Q: The target is orotate phosphoribosyltransferase from Bradymonadales: MSSLADLKELILRESVQFGEFTLASGQTSRIYIDIRKSSLHSEGAYLIGQCFWERIQSLCPEAKGVGGLTLGADPLVSATAISAHLDGKRFASIIVRKEAKAHGTQRQIEAPGFINPPDQVVAVDDVVTSGGSTLQAIRALREAGFQVKYALAVVDRNAGAKELLADHHVELHSLFSLDDLCK

The starting binder is a nanobody: QVQLVESGGGLVQPGGSLRLSCAASGFTFEYYGDLTLGWFRQAPGQGLEAVAAIDGNVGSTYYADSVKGRFTISRDNSKNTLYLQMNSLRAEDTAVYYCAAQDHGDYVDPGLFEYWGQGTLVTVSS

Predicted complex (target, then binder):
């Protein structure tokens, strides 16, 4: 069975609750999602890493690393780099801080020494809604000089992220849509 | 680092008005686009109640039934500030009011808000 099928089962068990949940729009949702329950789970981290690594090899084989906004992306970037290592590939985990610029020599990103601009990296996130947090990470990576053409999310809630990121020349892919998790 | 600082609380008579402000630093409302901002309150002996929320994407708003028509949430992206206009105040509105931010979702569940202010006390009393 594919790692994607196993991951879906884990997410439905650990990260999804069905019920009635109130949204900031005033509308209700029948699904509540917290991917951290899967990404901080040992099996979940492993499966996400495998699925992200497989998708990157298909979409962007020239990529040298993954980067994402702390804290939600931190387990994702590590898990993906570990999967790349198990596949015999050197691959960077990049952590993006929330603050733009720090004083002195501090950078918004943390990265290993072997990755250098203008290397290509893939942006990652656990759940995307409008895509704003993902775009924040992309802007920080681009400001550091990396090329970013693709983003990966574990879940896309279909709330405008694909369109927003496309306007900024980033193609969003997800392991699951909200509809996938509902049925 | 992210900080939220409330102001504008105090003592007011029933039927009066107050305007709460929440100044944010460490992120920018306009740029940090999945941001949901909310006001929560906790009356003595009660749990946290969601009062109002505003979605950063399209500006959709939520209000608790107990405050609809009396309270208005708004944000000023140029000042990086969230507001709660509270009109026609009643004794049951007495509570500590908290500003909160959720950078990764749009639920009004307080457990999903990652950043919280220290609170400002509103007392509605004759």

How does it sit on the target?

A: It has no reliably predicted position. All structures and outcomes here are computed, not measured. Residues are numbered sequentially along each chain, not by an antibody scheme.

Q: If D106L in CDR3 is the only difference from the start, does predicted binding stay the same?

A: No, it is predicted to decrease. Leucine removes a negative charge, but neither design is placed reliably, so contacts cannot explain the loss.

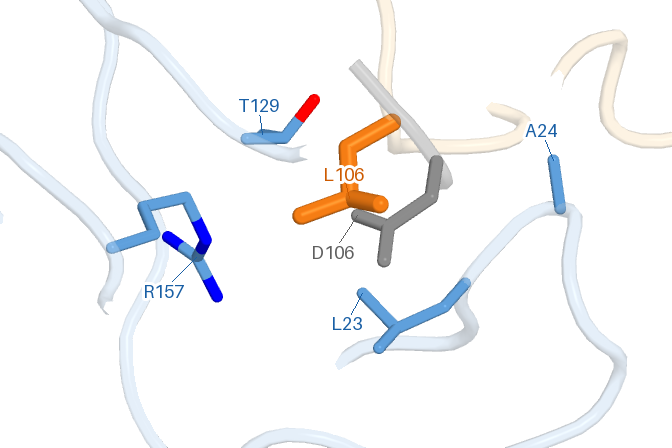
D106L, with the old side chain gray, the new one orange, and target Leu23, Ala24, Thr129 and Arg157 blue. Throughout, dashed lines are the polar contacts of just the one model drawn; the description keeps to bonds found in a majority of the models.

Q: Where does Y107N, next door, land relative to the start?

A: Below it in the predictions. An aromatic ring gives way to a small amide, and the placement stays uncertain. The start remains the working design.

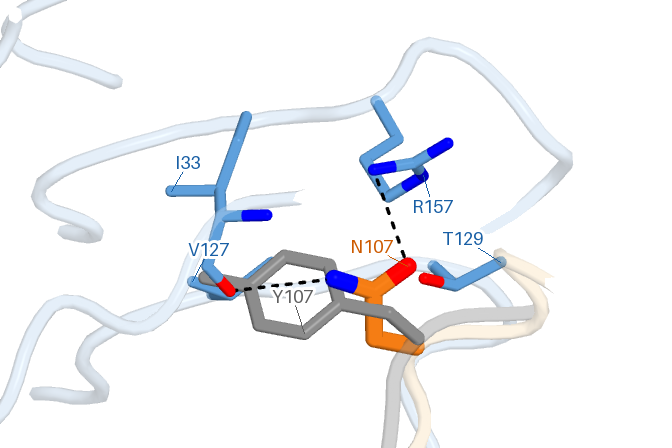
Y107N near target Ile33, Val127, Thr129 and Arg157, with the old binder overlaid on the new pose.

Q: How does modelled binding shift with S60L in CDR2?

A: It probably does not shift. The leucine rests against target Ser25 without evident benefit, so the binder keeps Ser60.

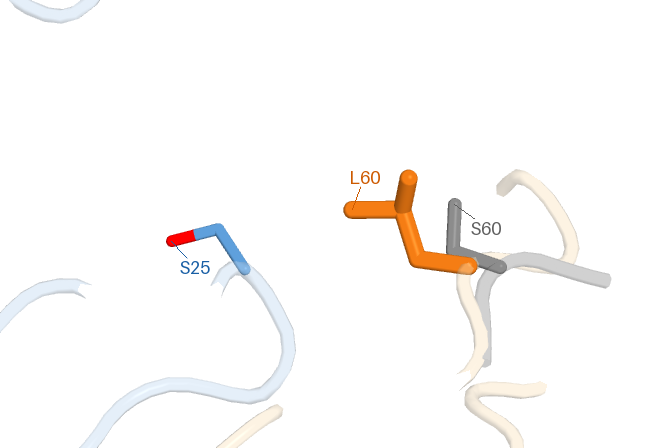
S60L beside target Ser25, with the old binder overlaid on the new pose.

Q: Do Y31L in CDR1 and D103S in CDR3 make a weaker predicted binder?

A: No, predicted binding is about unchanged. Removing a ring and a charge leaves the placement unresolved, and neither replacement is kept.

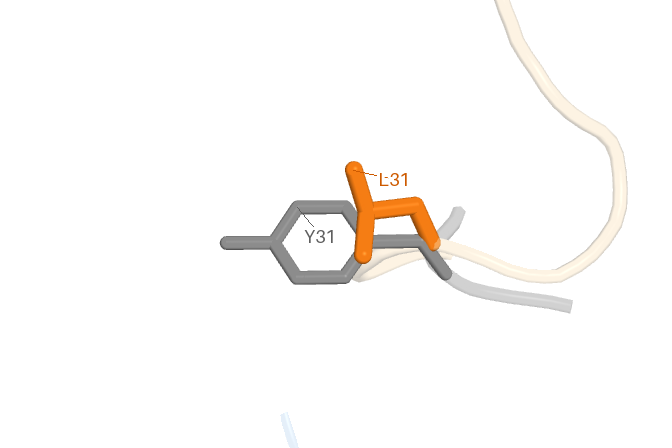
Y31L, with the old binder overlaid on the new pose and no target residue close enough to draw.

Q: Is it true that Y32Q in CDR1 and Y62G in CDR2 leave predicted binding unaffected?

A: No, it is predicted to rise, and this becomes the working design. The binder now has a defined position: its Gly62 hydrogen-bonds backbone to backbone with target Ala24, while its Gln32 grazes target Gly132, Ser133 and Arg139. Shedding bulky rings may let the loops settle, but neither replacement can be credited alone.

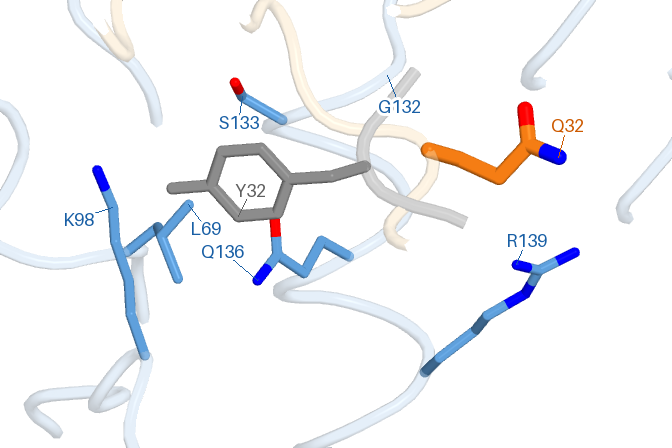
Y32Q among target Lys98, Gly132, Ser133, Gln136 and Arg139.

Q: If Y31G is the only change to that design, does predicted binding stay the same?

A: Yes, about the same. Binder Tyr31 lies against Gln136 in a target helix, whereas glycine hydrogen-bonds to it through the backbone. Binder Asp34 also gains contact with target Gly132. These changes may offset one another, and the tyrosine stays.

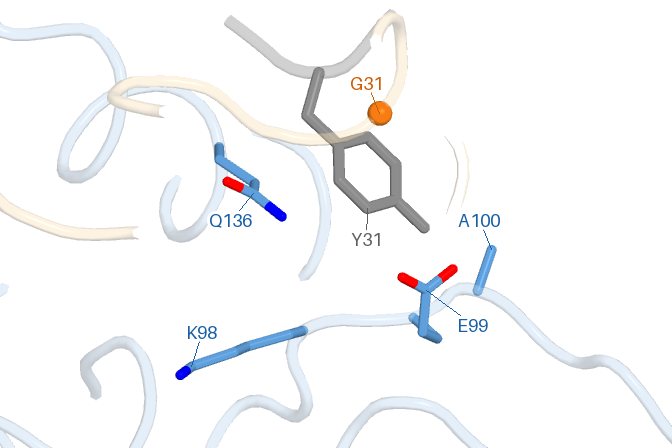
Y31G near target Lys98, Glu99, Ala100 and Gln136.

Q: Where does D55Y in CDR2 land relative to the working design?

A: Above it in the predictions, so it is carried forward. Aspartate only brushes target Ala24. Tyrosine lies against target Thr129 and Ser130, hydrogen-bonding to the latter's backbone and side chain, so its greater reach seems to suit this loop.

Elsewhere, binder Thr28 gains a backbone hydrogen bond to target Glu99, and binder His104 meets target Arg36. Binder Asn57 and His104 lose hydrogen bonds to target Ser130 and Asp126, respectively.

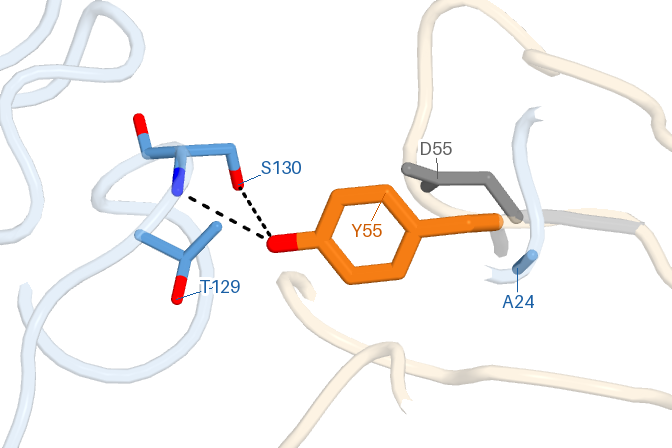
D55Y beside target Ala24, Thr129 and Ser130.

Q: How does modelled binding shift with V108P in CDR3?

A: It likely weakens sharply. Binder Val108 nestles against target Thr22 and Ala24 and pairs its backbone with that of Thr22, in a strand. With proline, the binder has no dependable placement. Proline lacks an amide hydrogen and restricts the backbone, which plausibly spoils the pairing.

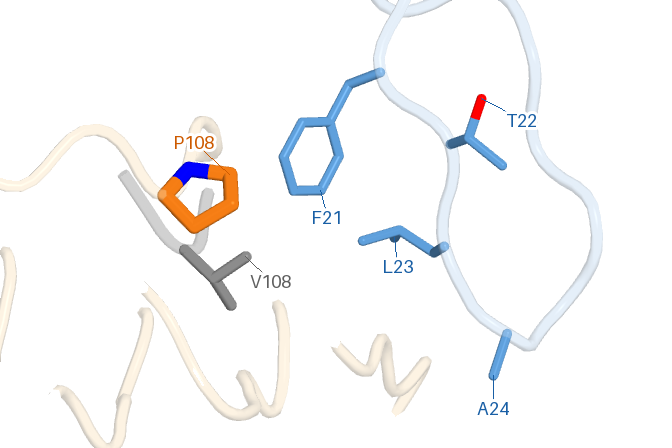
V108P beside target Phe21, Thr22, Leu23 and Ala24.

Q: Does Y55N make this a weaker predicted binder?

A: Yes, it is predicted to be weaker. Asparagine makes no consistent contact and is probably too short to replace the ring against target Thr129 and Ser130. Backbone hydrogen bonds from binder Thr28 and Tyr31 to target Glu99 and Gln136 also disappear, although binder Asp109 gains contact with target Tyr32.

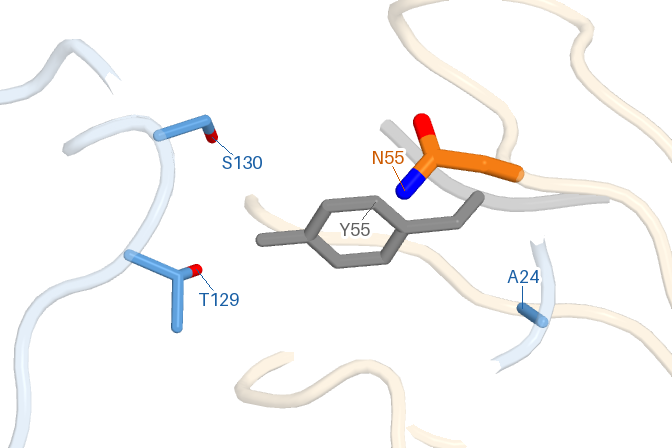
Y55N near target Ala24, Thr129 and Ser130.

Q: Is it true that G33A in CDR1, together with Y55D, leaves predicted binding unaffected?

A: No, it is predicted to drop steeply. Binder Gly33 skims target Ser130, Gly132, Ser133 and Gln136, where an added methyl might crowd, and aspartate gives up the tyrosine's packing surface. The variant cannot be placed reliably, and this step does not separate the two effects.

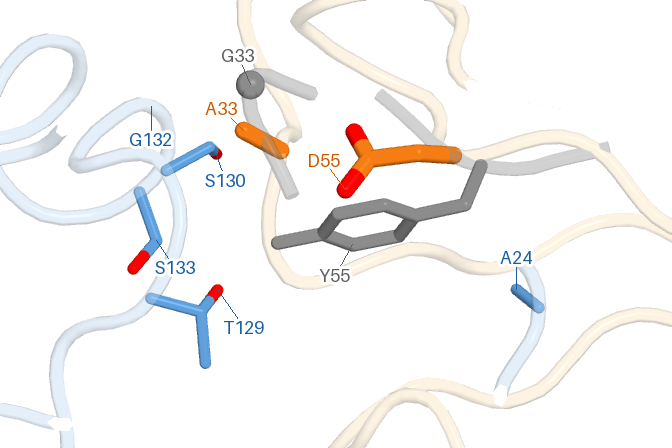
G33A and Y55D near target Ala24, Thr129, Ser130, Gly132 and Ser133.

Q: If Y55F and Y107R are the only differences, does predicted binding stay the same?

A: No, it is predicted to decrease greatly, and the pose becomes uncertain. Binder Tyr107 sits against target Phe21, Leu23 and Tyr32 and hydrogen-bonds to the backbones of target Ile31 and Ile33. Charged arginine seems a poor match for that largely nonpolar patch. Phenylalanine also removes the hydroxyl at binder position 55, so either replacement could contribute.

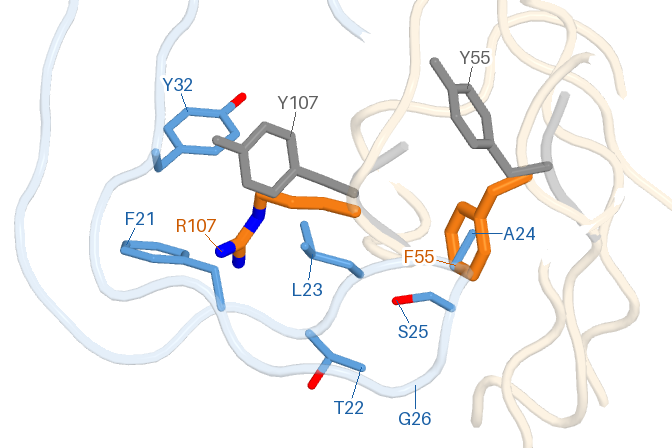
Y107R and Y55F overlaid on the earlier pose, near target Phe21, Leu23, Ala24 and Tyr32.

Q: Where does D106H land relative to the working design?

A: Far below it in the predictions. Binder Asp106 forms a salt bridge with target Arg157 and a backbone hydrogen bond with target Ala24, while the variant has no trustworthy pose. Histidine is bulkier and lacks the negative charge, so it probably cannot partner the arginine in the same way.

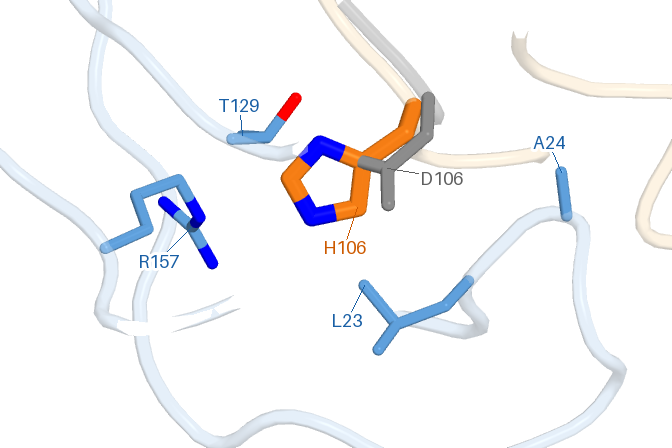
D106H near target Leu23, Ala24, Thr129 and Arg157.

Q: How does modelled binding shift with D109L in CDR3?

A: It probably strengthens, and the replacement joins the working design. Aspartate has no lasting contact in the preceding design, whereas leucine leans on target Tyr32. A nonpolar side chain plausibly suits that aromatic ring better than a charge does. Binder Asp103 also gains a backbone hydrogen bond to target Lys98.

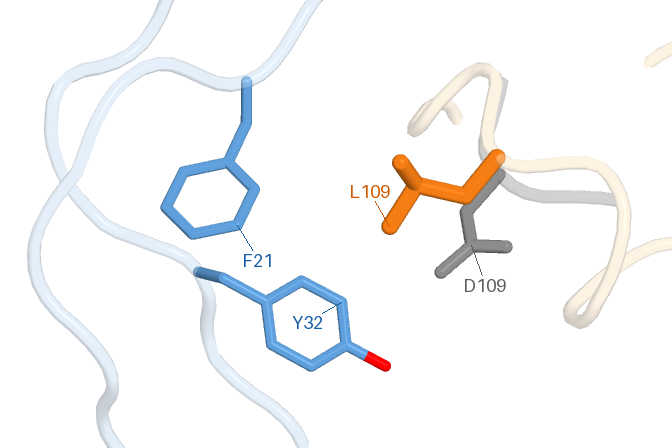
D109L beside target Phe21 and Tyr32.

Q: Do F27R and D34N, both in CDR1, make a weaker predicted binder?

A: Yes, it is predicted to be weaker. Binder Phe27 lightly touches target Glu99, while arginine brings a positive charge near target Lys98. Binder position 34 contacts target Ser133 either way.

Binder Gln32 and Asp103 lose hydrogen bonds to target Glu99 and Lys98. Binder Tyr55 trades packing against target Thr129 for a hydrogen bond, and binder His104 gains one to target Arg36. Repulsion is a plausible cause, but neither replacement is isolated.

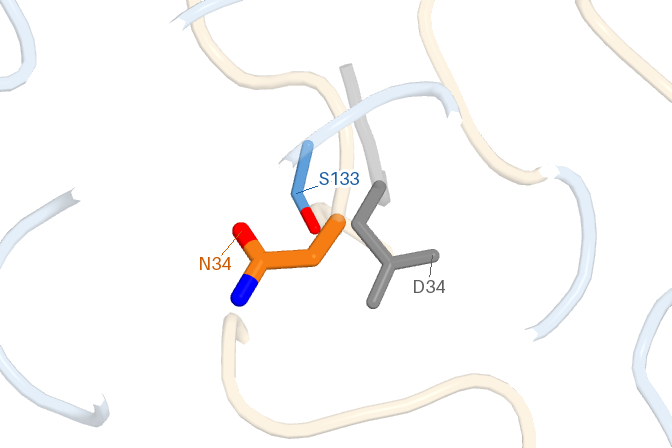
D34N beside target Ser133.

Q: Is it true that S60Y and G62Y in CDR2 leave predicted binding unaffected?

A: No, it is predicted to drop. Binder position 60 still touches target Ser25. Binder Tyr62 retains the backbone bond to target Ala24 and adds packing against target Thr22, Ala24 and Gly26, while binder Asp34 meets target Gly132. These contacts do not explain the decline.

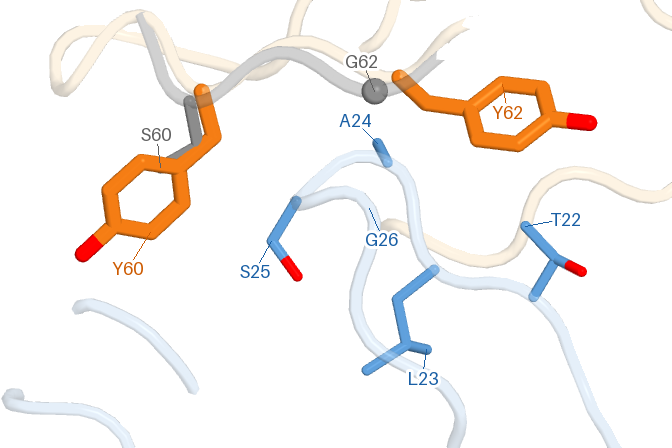
G62Y and S60Y along target Thr22, Leu23, Ala24, Ser25 and Gly26.

Q: If Y55D alone separates a variant from the working design, does predicted binding stay the same?

A: No, it is predicted to decrease. Here binder Tyr55 lies against target Ala24, Thr129 and Ser130, whereas aspartate scarcely reaches Ala24. The backbone bond from binder Asp103 to target Lys98 also goes. Again, a short polar side chain seems unable to cover this surface.

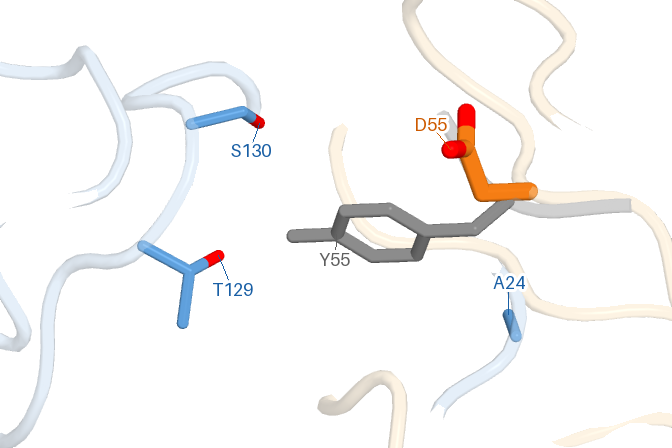
Y55D near target Ala24, Thr129 and Ser130.

Q: Where does G62Y with D106S land relative to the working design?

A: Far below it in the predictions. Both positions keep their backbone bonds to target Ala24, and the new tyrosine touches target Thr22, Ala24 and Gly26. Serine loses the salt bridge to target Arg157, although binder Tyr107 gains a hydrogen bond to that arginine. Binder Tyr55 also loses its packing against target Thr129. The missing charge fits the other losses at position 106, but this step cannot apportion the effect.

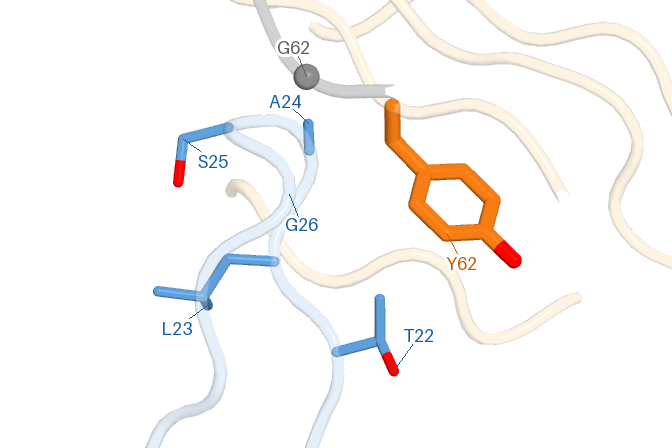
G62Y along target Thr22, Leu23, Ala24, Ser25 and Gly26.

Q: Which design ranks best overall?

A: The one carrying Y32Q, D55Y, Y62G and D109L: QVQLVESGGGLVQPGGSLRLSCAASGFTFEYQGDLTLGWFRQAPGQGLEAVAAIYGNVGSTGYADSVKGRFTISRDNSKNTLYLQMNSLRAEDTAVYYCAAQDHGDYVLPGLFEYWGQGTLVTVSS

It ranks far above the start, with moderate confidence in its predicted interface.

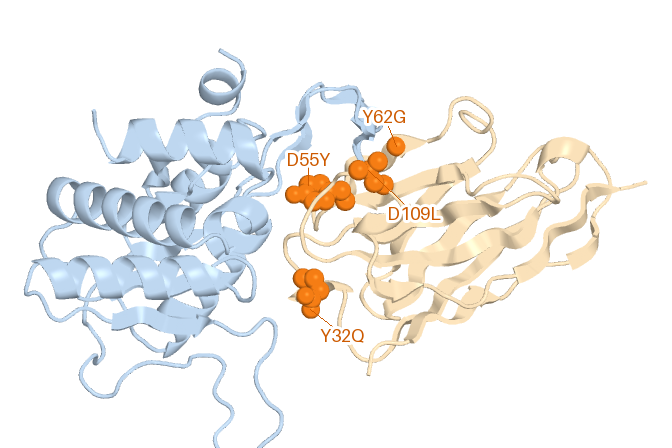
The final complex, with the target pale blue, the binder pale orange, and side chains that differ from the start as orange spheres.

Q: What does this target want from a binder?

A: The predictions favor backbone pairing with target Thr22 and Ala24, supplied by binder Val108, Asp106 and Gly62. Around that pairing, they favor an acidic side chain at binder position 106 facing target Arg157, tyrosine at 107 against target Phe21, Leu23 and Tyr32, and nonpolar leucine at 109 against that same Tyr32.

In CDR2, they favor tyrosine at 55, spanning target Ala24, Thr129 and Ser130. Binder Gln32, which hydrogen-bonds to target Glu99 in the final design, is supported only jointly with Gly62.

They disfavor proline at binder position 108, short polar residues at 55 or 107, and loss of the charge at 106. Paired replacements also suggest caution with a positive charge near target Lys98 and with tyrosine at binder position 62, even where it adds contact.